Q: The target is protoporphyrinogen oxidase, or possibly one domain of it: MTDLADRRGAGADVYQPAEDTHLLATAAVGELDDPYARVLDVGTGSGYVAATVRDETGADVVGTDLNPFAVRQAADRGVPVVRGDLVAPFRDDAFDAVVFNPPYLPREDDTRDDWMDVALSGGDTGRRVIESFFDAVGRVLAPDGVVIMLVSTLTGVDEVAAYAGDRGFSAAAISEESFPFETLTVLKFRR

The starting minibinder is: MSRRIRFAEAINIKNPEGIPLDELFADPDGVVEDLDLDDPEDRKQFKNLVEAAERIREKRRRR

Predicted starting complex, target first:
């Protein structure tokens, strides 16, 4: 039986985000049916989720990513994108929704410091980036704005929900897909 | 020499196309990298942002 790291490509190959990316995009399209919505795609990567939500719903989607190669890829896809840390580039109350596919695997080798490691790593617990996100995201959410986030059981769904709860967010699972060693859950957070 | 512009300044200064970028951004401390508008890749990024600002403004007029 293939372990989850190999299935996700973390050990031997380029990270294969297609299943998690597609699950998040599909769930976001289903939740964001307003072409007047303003949406932020944090950690936009290649821009796939941002472009899919824009194309399927008509919403205005802008991306952010700290990885300069991701910024170039997203821009090539026609996604409006900036290089920035999480939600820091954006004004208060700007977005009706924030979509986020965070890194979720704990770092096993922190002597390597390239962008692939950053994209796959969530810090010592696998949640450091998610916690920083919830510390900051409330500022950029419009009234009644929501967060749509993919979380793996390997990251700790209950732990993520509890951290967000301390910041005033309630959480509901809106989609999931199960695999032998993990479940990918899309959570919707609201205040 | 290259025409470099701090991204934070671009947010608050009308670009050559006359479209204010503050519709999308307000926090200059969050910008990690300046844009070089002589770089074709940075111009592409900038144009995508301008187009997004235009769509947002157009939609606000319709609401």

A: Every structure and binding outcome here is computed rather than measured.

Q: What does N48S in the binder do to its affinity for the target?

A: Lowers it, in the prediction. N48, on the binder's third helix, hydrogen bonds to the backbone of target A75 and V79 and lies against G78, V79 and P80. Serine keeps only the P80 contact, probably because it is too short to reach those backbone groups. The starting design stays.

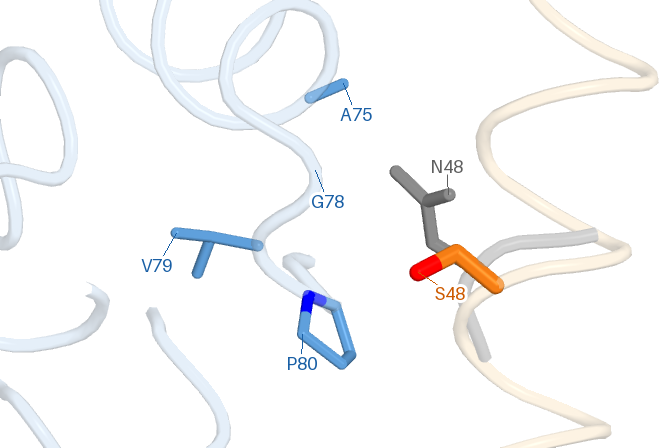
N48S near target A75, G78, V79 and P80, with the old side chain gray, the new one orange and target residues blue. Throughout, dashed lines are the polar contacts of just the one model drawn; a bond that most other predictions lack is treated as absent in the text.

Q: What's the likely effect of L24I+E41S?

A: Likely no real change in binding, so neither is kept. In a binder loop, L24 only grazes target F90 and R91, while isoleucine meets F95 and forms a backbone hydrogen bond with R91. On the third helix, S41 still touches target R72 and removes a negative charge near D76. However, binder E23 loses its bond to R91, so gains and losses may cancel.

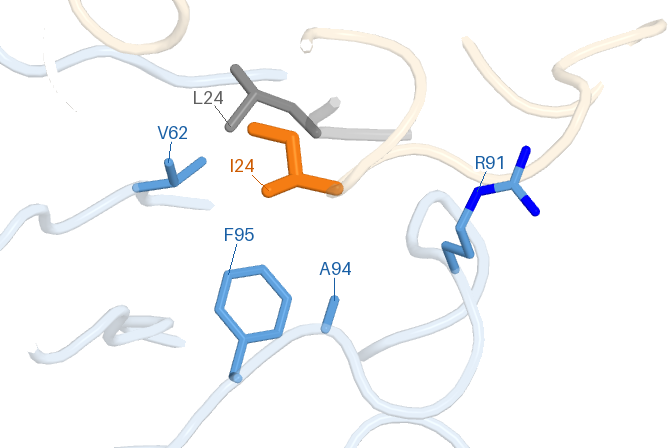
L24I beside target V62, R91, A94 and F95.

Q: For G30P, which way does binding move?

A: Sharply downward in the prediction, with no reliable placement on the target. G30, in the binder's second helix, lightly brushes target R83 to D85, A88 and P89. Proline restricts the backbone and lacks an amide hydrogen, so it may distort this helix.

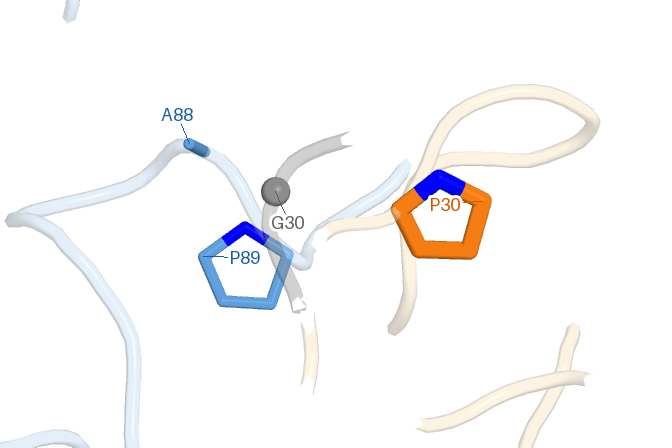
G30P laid onto the earlier design's pose, near target A88 and P89.

Q: Is N48H+L49M predicted to bind more strongly or more weakly?

A: Much more weakly, and its position becomes uncertain. Binder N48 held the target backbone, and its neighbor L49 rested against target P80 and V82. A bulky histidine ring or a longer, more flexible methionine could spoil that fit, but their effects cannot be separated.

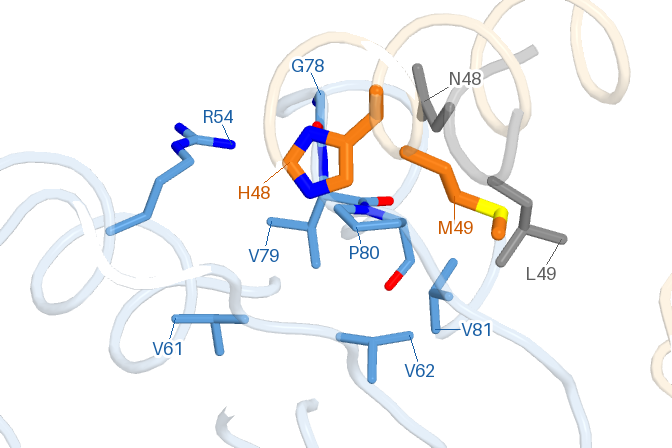
N48H+L49M laid onto the earlier design's pose, near target V62 and G78 through V81.

Q: What's the predicted effect of I5E on binding?

A: Positive, and by a lot. Neither isoleucine nor glutamate at this position in the binder's first helix makes lasting contact with the target. Elsewhere, binder L24 gains target V62, while binder E33 loses its salt bridge to R83 and L49 leaves V82. These shifts don't explain the gain, which may come indirectly through the binder's fold. The I5E variant becomes the best design so far.

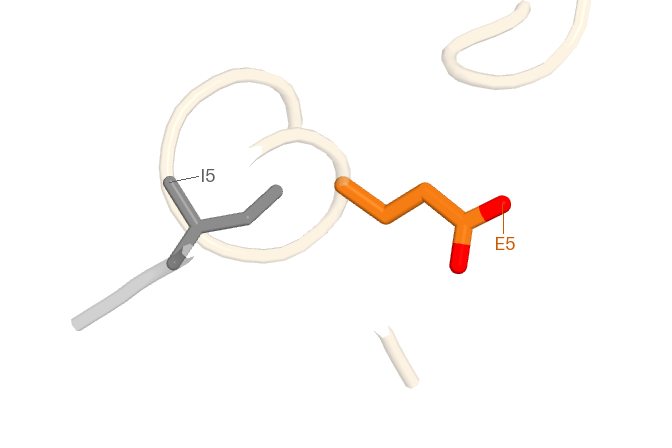
I5E with the old binder laid onto the new pose and no target residue close enough to draw.

Q: What's F25N+K44V likely to do to binding?

A: Likely diminish it greatly, leaving no dependable pose. The binder's loop residue F25 sits against target V82, P89 and F90, a nonpolar patch that should suit an aromatic ring better than a small amide. Valine also cannot form the salt bridge from binder K44 to target D76. Either loss could be responsible.

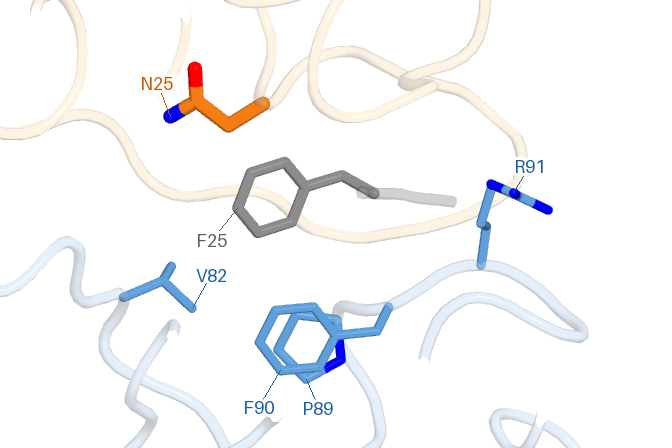
F25N laid onto the earlier design's pose, near target V82, P89, F90 and R91.

Q: What does D22G do to affinity?

A: Lowers it steeply in the prediction, and the binder has no convincing placement. Binder D22 hydrogen bonds to target R91 through its backbone, which glycine could also do. A plausible cost is that glycine makes this loop too flexible to hold its shape.

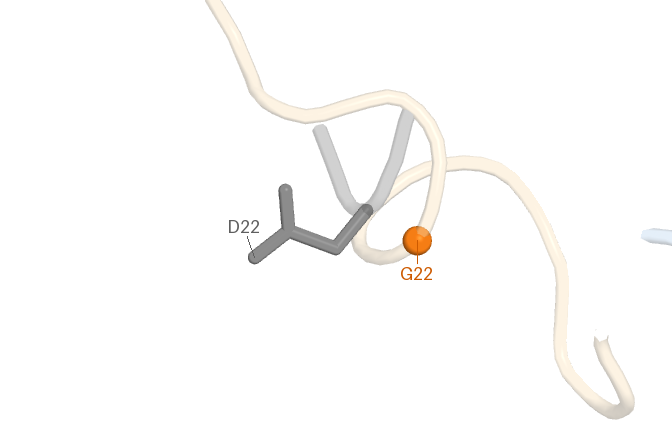
D22G, with no target residue near enough to show.

Q: What's the likely effect of R4V+V31S?

A: Likely a gain in binding. Position 4, in the binder's first helix, stays off the target either way. In the second helix, S31 just reaches target V82, where valine had no consistent contact. Binder R60 no longer sits near target R38 and R91, which may ease repulsion, though binder R63 loses a hydrogen bond to target Y36. Neither replacement can be credited alone, and both join I5E in the best design so far.

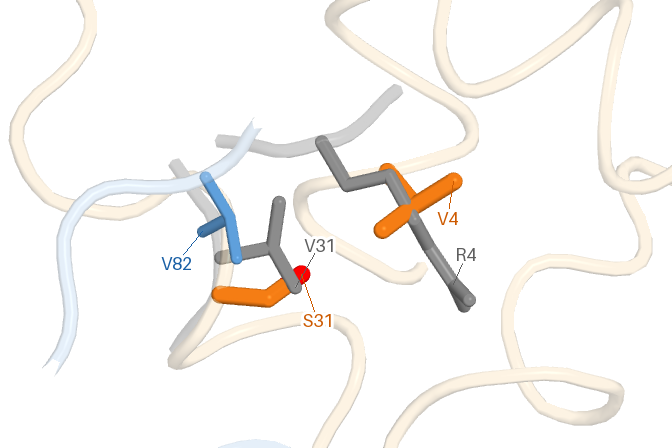
R4V+V31S, with target V82.

Q: For R3I, which way does binding move?

A: In neither direction, by the prediction. Both side chains at this first-helix position stay clear of the target. Binder E23 loses its bond to target R91, and binder K44 its contact with D76, at no evident cost. R3 is retained.

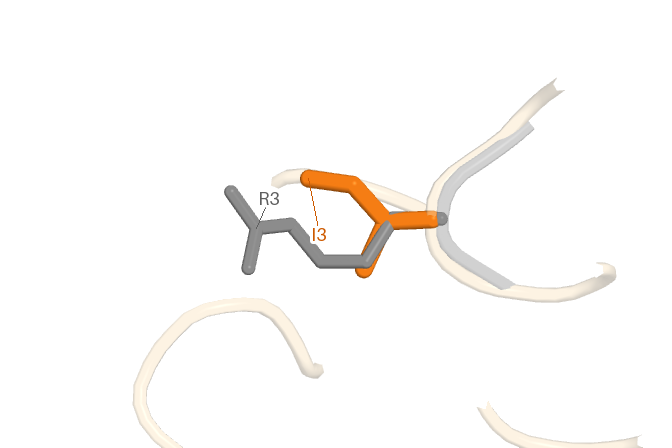
R3I, with no target residue within drawing range.

Q: With N48S on the best design so far, is binding stronger or weaker?

A: Weaker, the prediction says again. Asparagine hydrogen bonds to the backbone of target A75 and nestles against G78 and P80, whereas serine only skims V79 and P80. A new salt bridge from binder D34 to target R83 does not make up the difference. The same result in two backgrounds suggests that asparagine's reach matters.

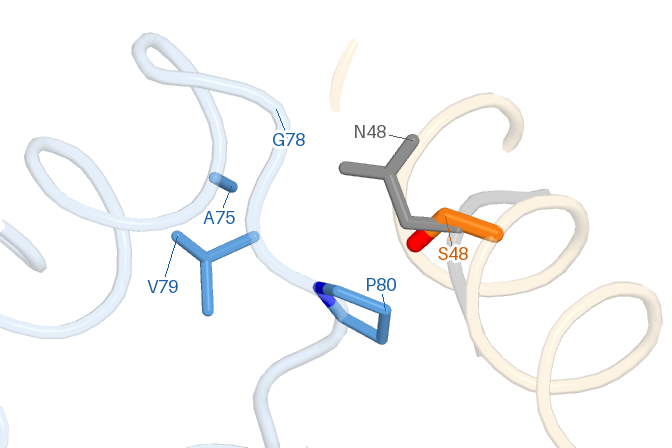
N48S beside target A75, G78, V79 and P80.

Q: What's the predicted effect of K59D on binding?

A: Negative, strongly so. Late in the binder's third helix, K59 forms a salt bridge with target D60, hydrogen bonds to the backbone of P35 and G58, and leans on Y36. Aspartate keeps the Y36 contact but loses those bonds and puts a negative charge beside D60. The site appears to need a long, positive hydrogen bond donor.

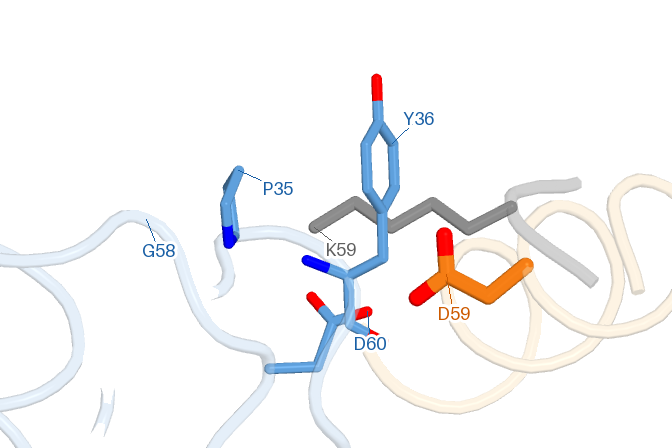
K59D among target P35, Y36, G58 and D60.

Q: What's D22G+L24I likely to do to binding?

A: Likely diminish it a great deal. Binder G22 keeps the backbone bond to target R91. But where L24 lay against target V62 and F95 and made its own backbone bond with R91, I24 makes only glancing contacts. Since D22G alone was already very costly, a loosened loop is a reasonable suspect, though isoleucine may contribute.

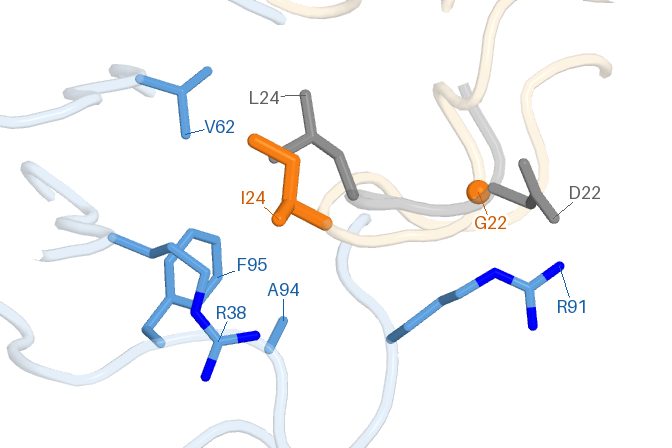
D22G+L24I, with target R38, V62, R91, A94 and F95.

Q: What does E23K do to affinity?

A: Lowers it greatly in the prediction, and the binder shifts. The backbone bond from binder E23 to target R91 disappears, as do binder L24's contacts with V62, R91 and F95. Other variants lost E23's bond with little effect, so the likelier problem is a positive lysine near the target's arginine, dislodging the loop.

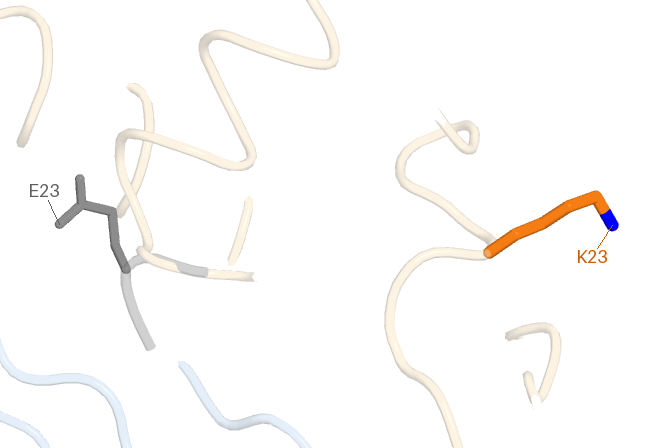
E23K with the old binder laid onto the new pose and no target residue close enough to draw.

Q: What's the likely effect of I56H?

A: Likely no real change in binding. On the binder's third helix, histidine preserves isoleucine's contacts with target R38 and D60 and adds a hydrogen bond to D60. Meanwhile, binder E23 trades target R91 for R38, and binder N48 loses P80. This charged patch seems to accept either side chain, and I56 stays.

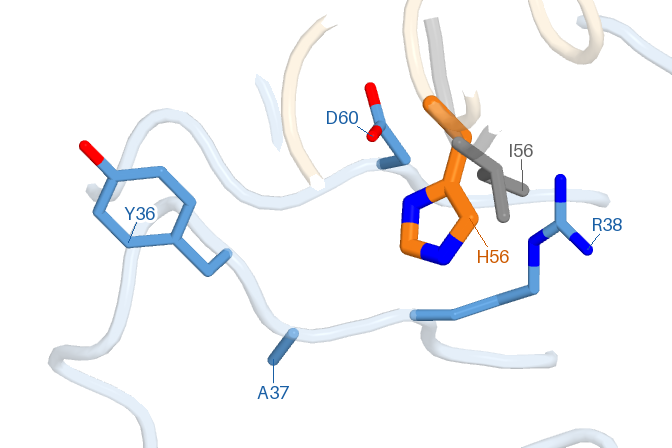
I56H near target Y36, A37, R38 and D60.

Q: For I11A+L24I, which way does binding move?

A: No directional change is predicted, so neither is kept. Position 11, in the binder's first helix, is away from the target with either residue. Binder I24 retains target V62 and the backbone bond with R91, touching F90 instead of F95. Isoleucine thus looks tolerable here when D22 is present.

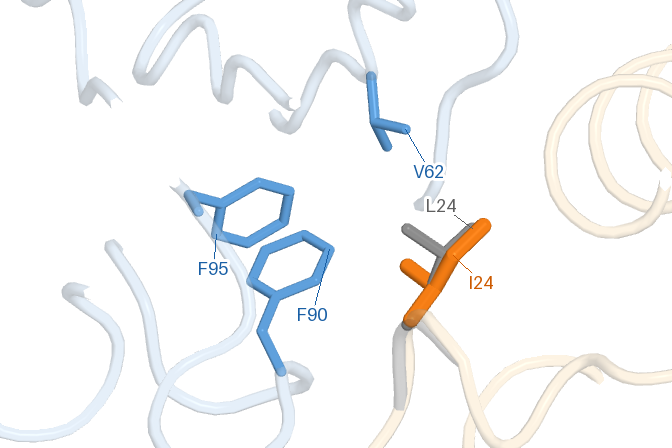
L24I beside target V62, F90 and F95.

Q: Which design is best overall?

A: The one carrying R4V+I5E+V31S, which has a confidently modelled interface and is predicted to bind far better than the start: MSRVERFAEAINIKNPEGIPLDELFADPDGSVEDLDLDDPEDRKQFKNLVEAAERIREKRRRR

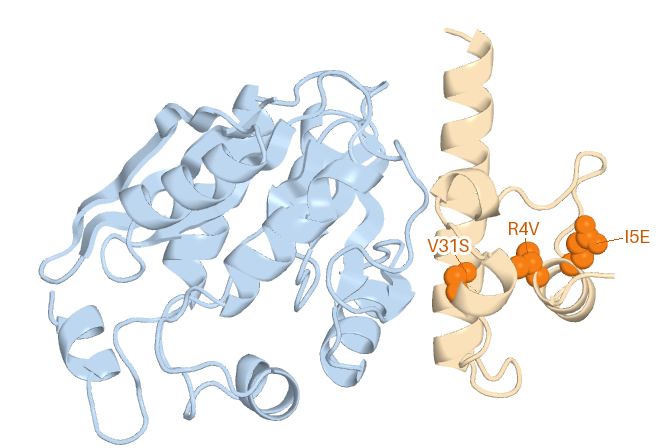
The whole final complex, with the target pale blue, the binder pale orange and side chains that differ from the start as orange spheres.

Q: What does this target want from a binder?

A: The predictions favor two main contact regions. One is the binder's loop from 22 to 26, whose backbone bonds to target R91 and P89. It does best with D22 and E23 retained, leucine or isoleucine at 24 against target V62, and probably an aromatic at 25 over target V82, P89 and F90.

The other is the binder's third helix. Asparagine at 48 reaches the target backbone at A75, and nonpolar L49 and A52 cover target P80. Lysine at 59, supported by R55, pairs with target D60, while position 56 accepts isoleucine or histidine. Binder D39, E41 and D42 also form salt bridges with target R72, although E41 appears replaceable.

Away from the main contacts, the predictions favor glutamate at binder position 5, and valine at 4 together with serine at 31, for reasons the contacts leave unclear. They disfavor glycine at 22, lysine at 23, proline at 30, serine at 48 and aspartate at 59, along with the pairs N48H+L49M and F25N+K44V.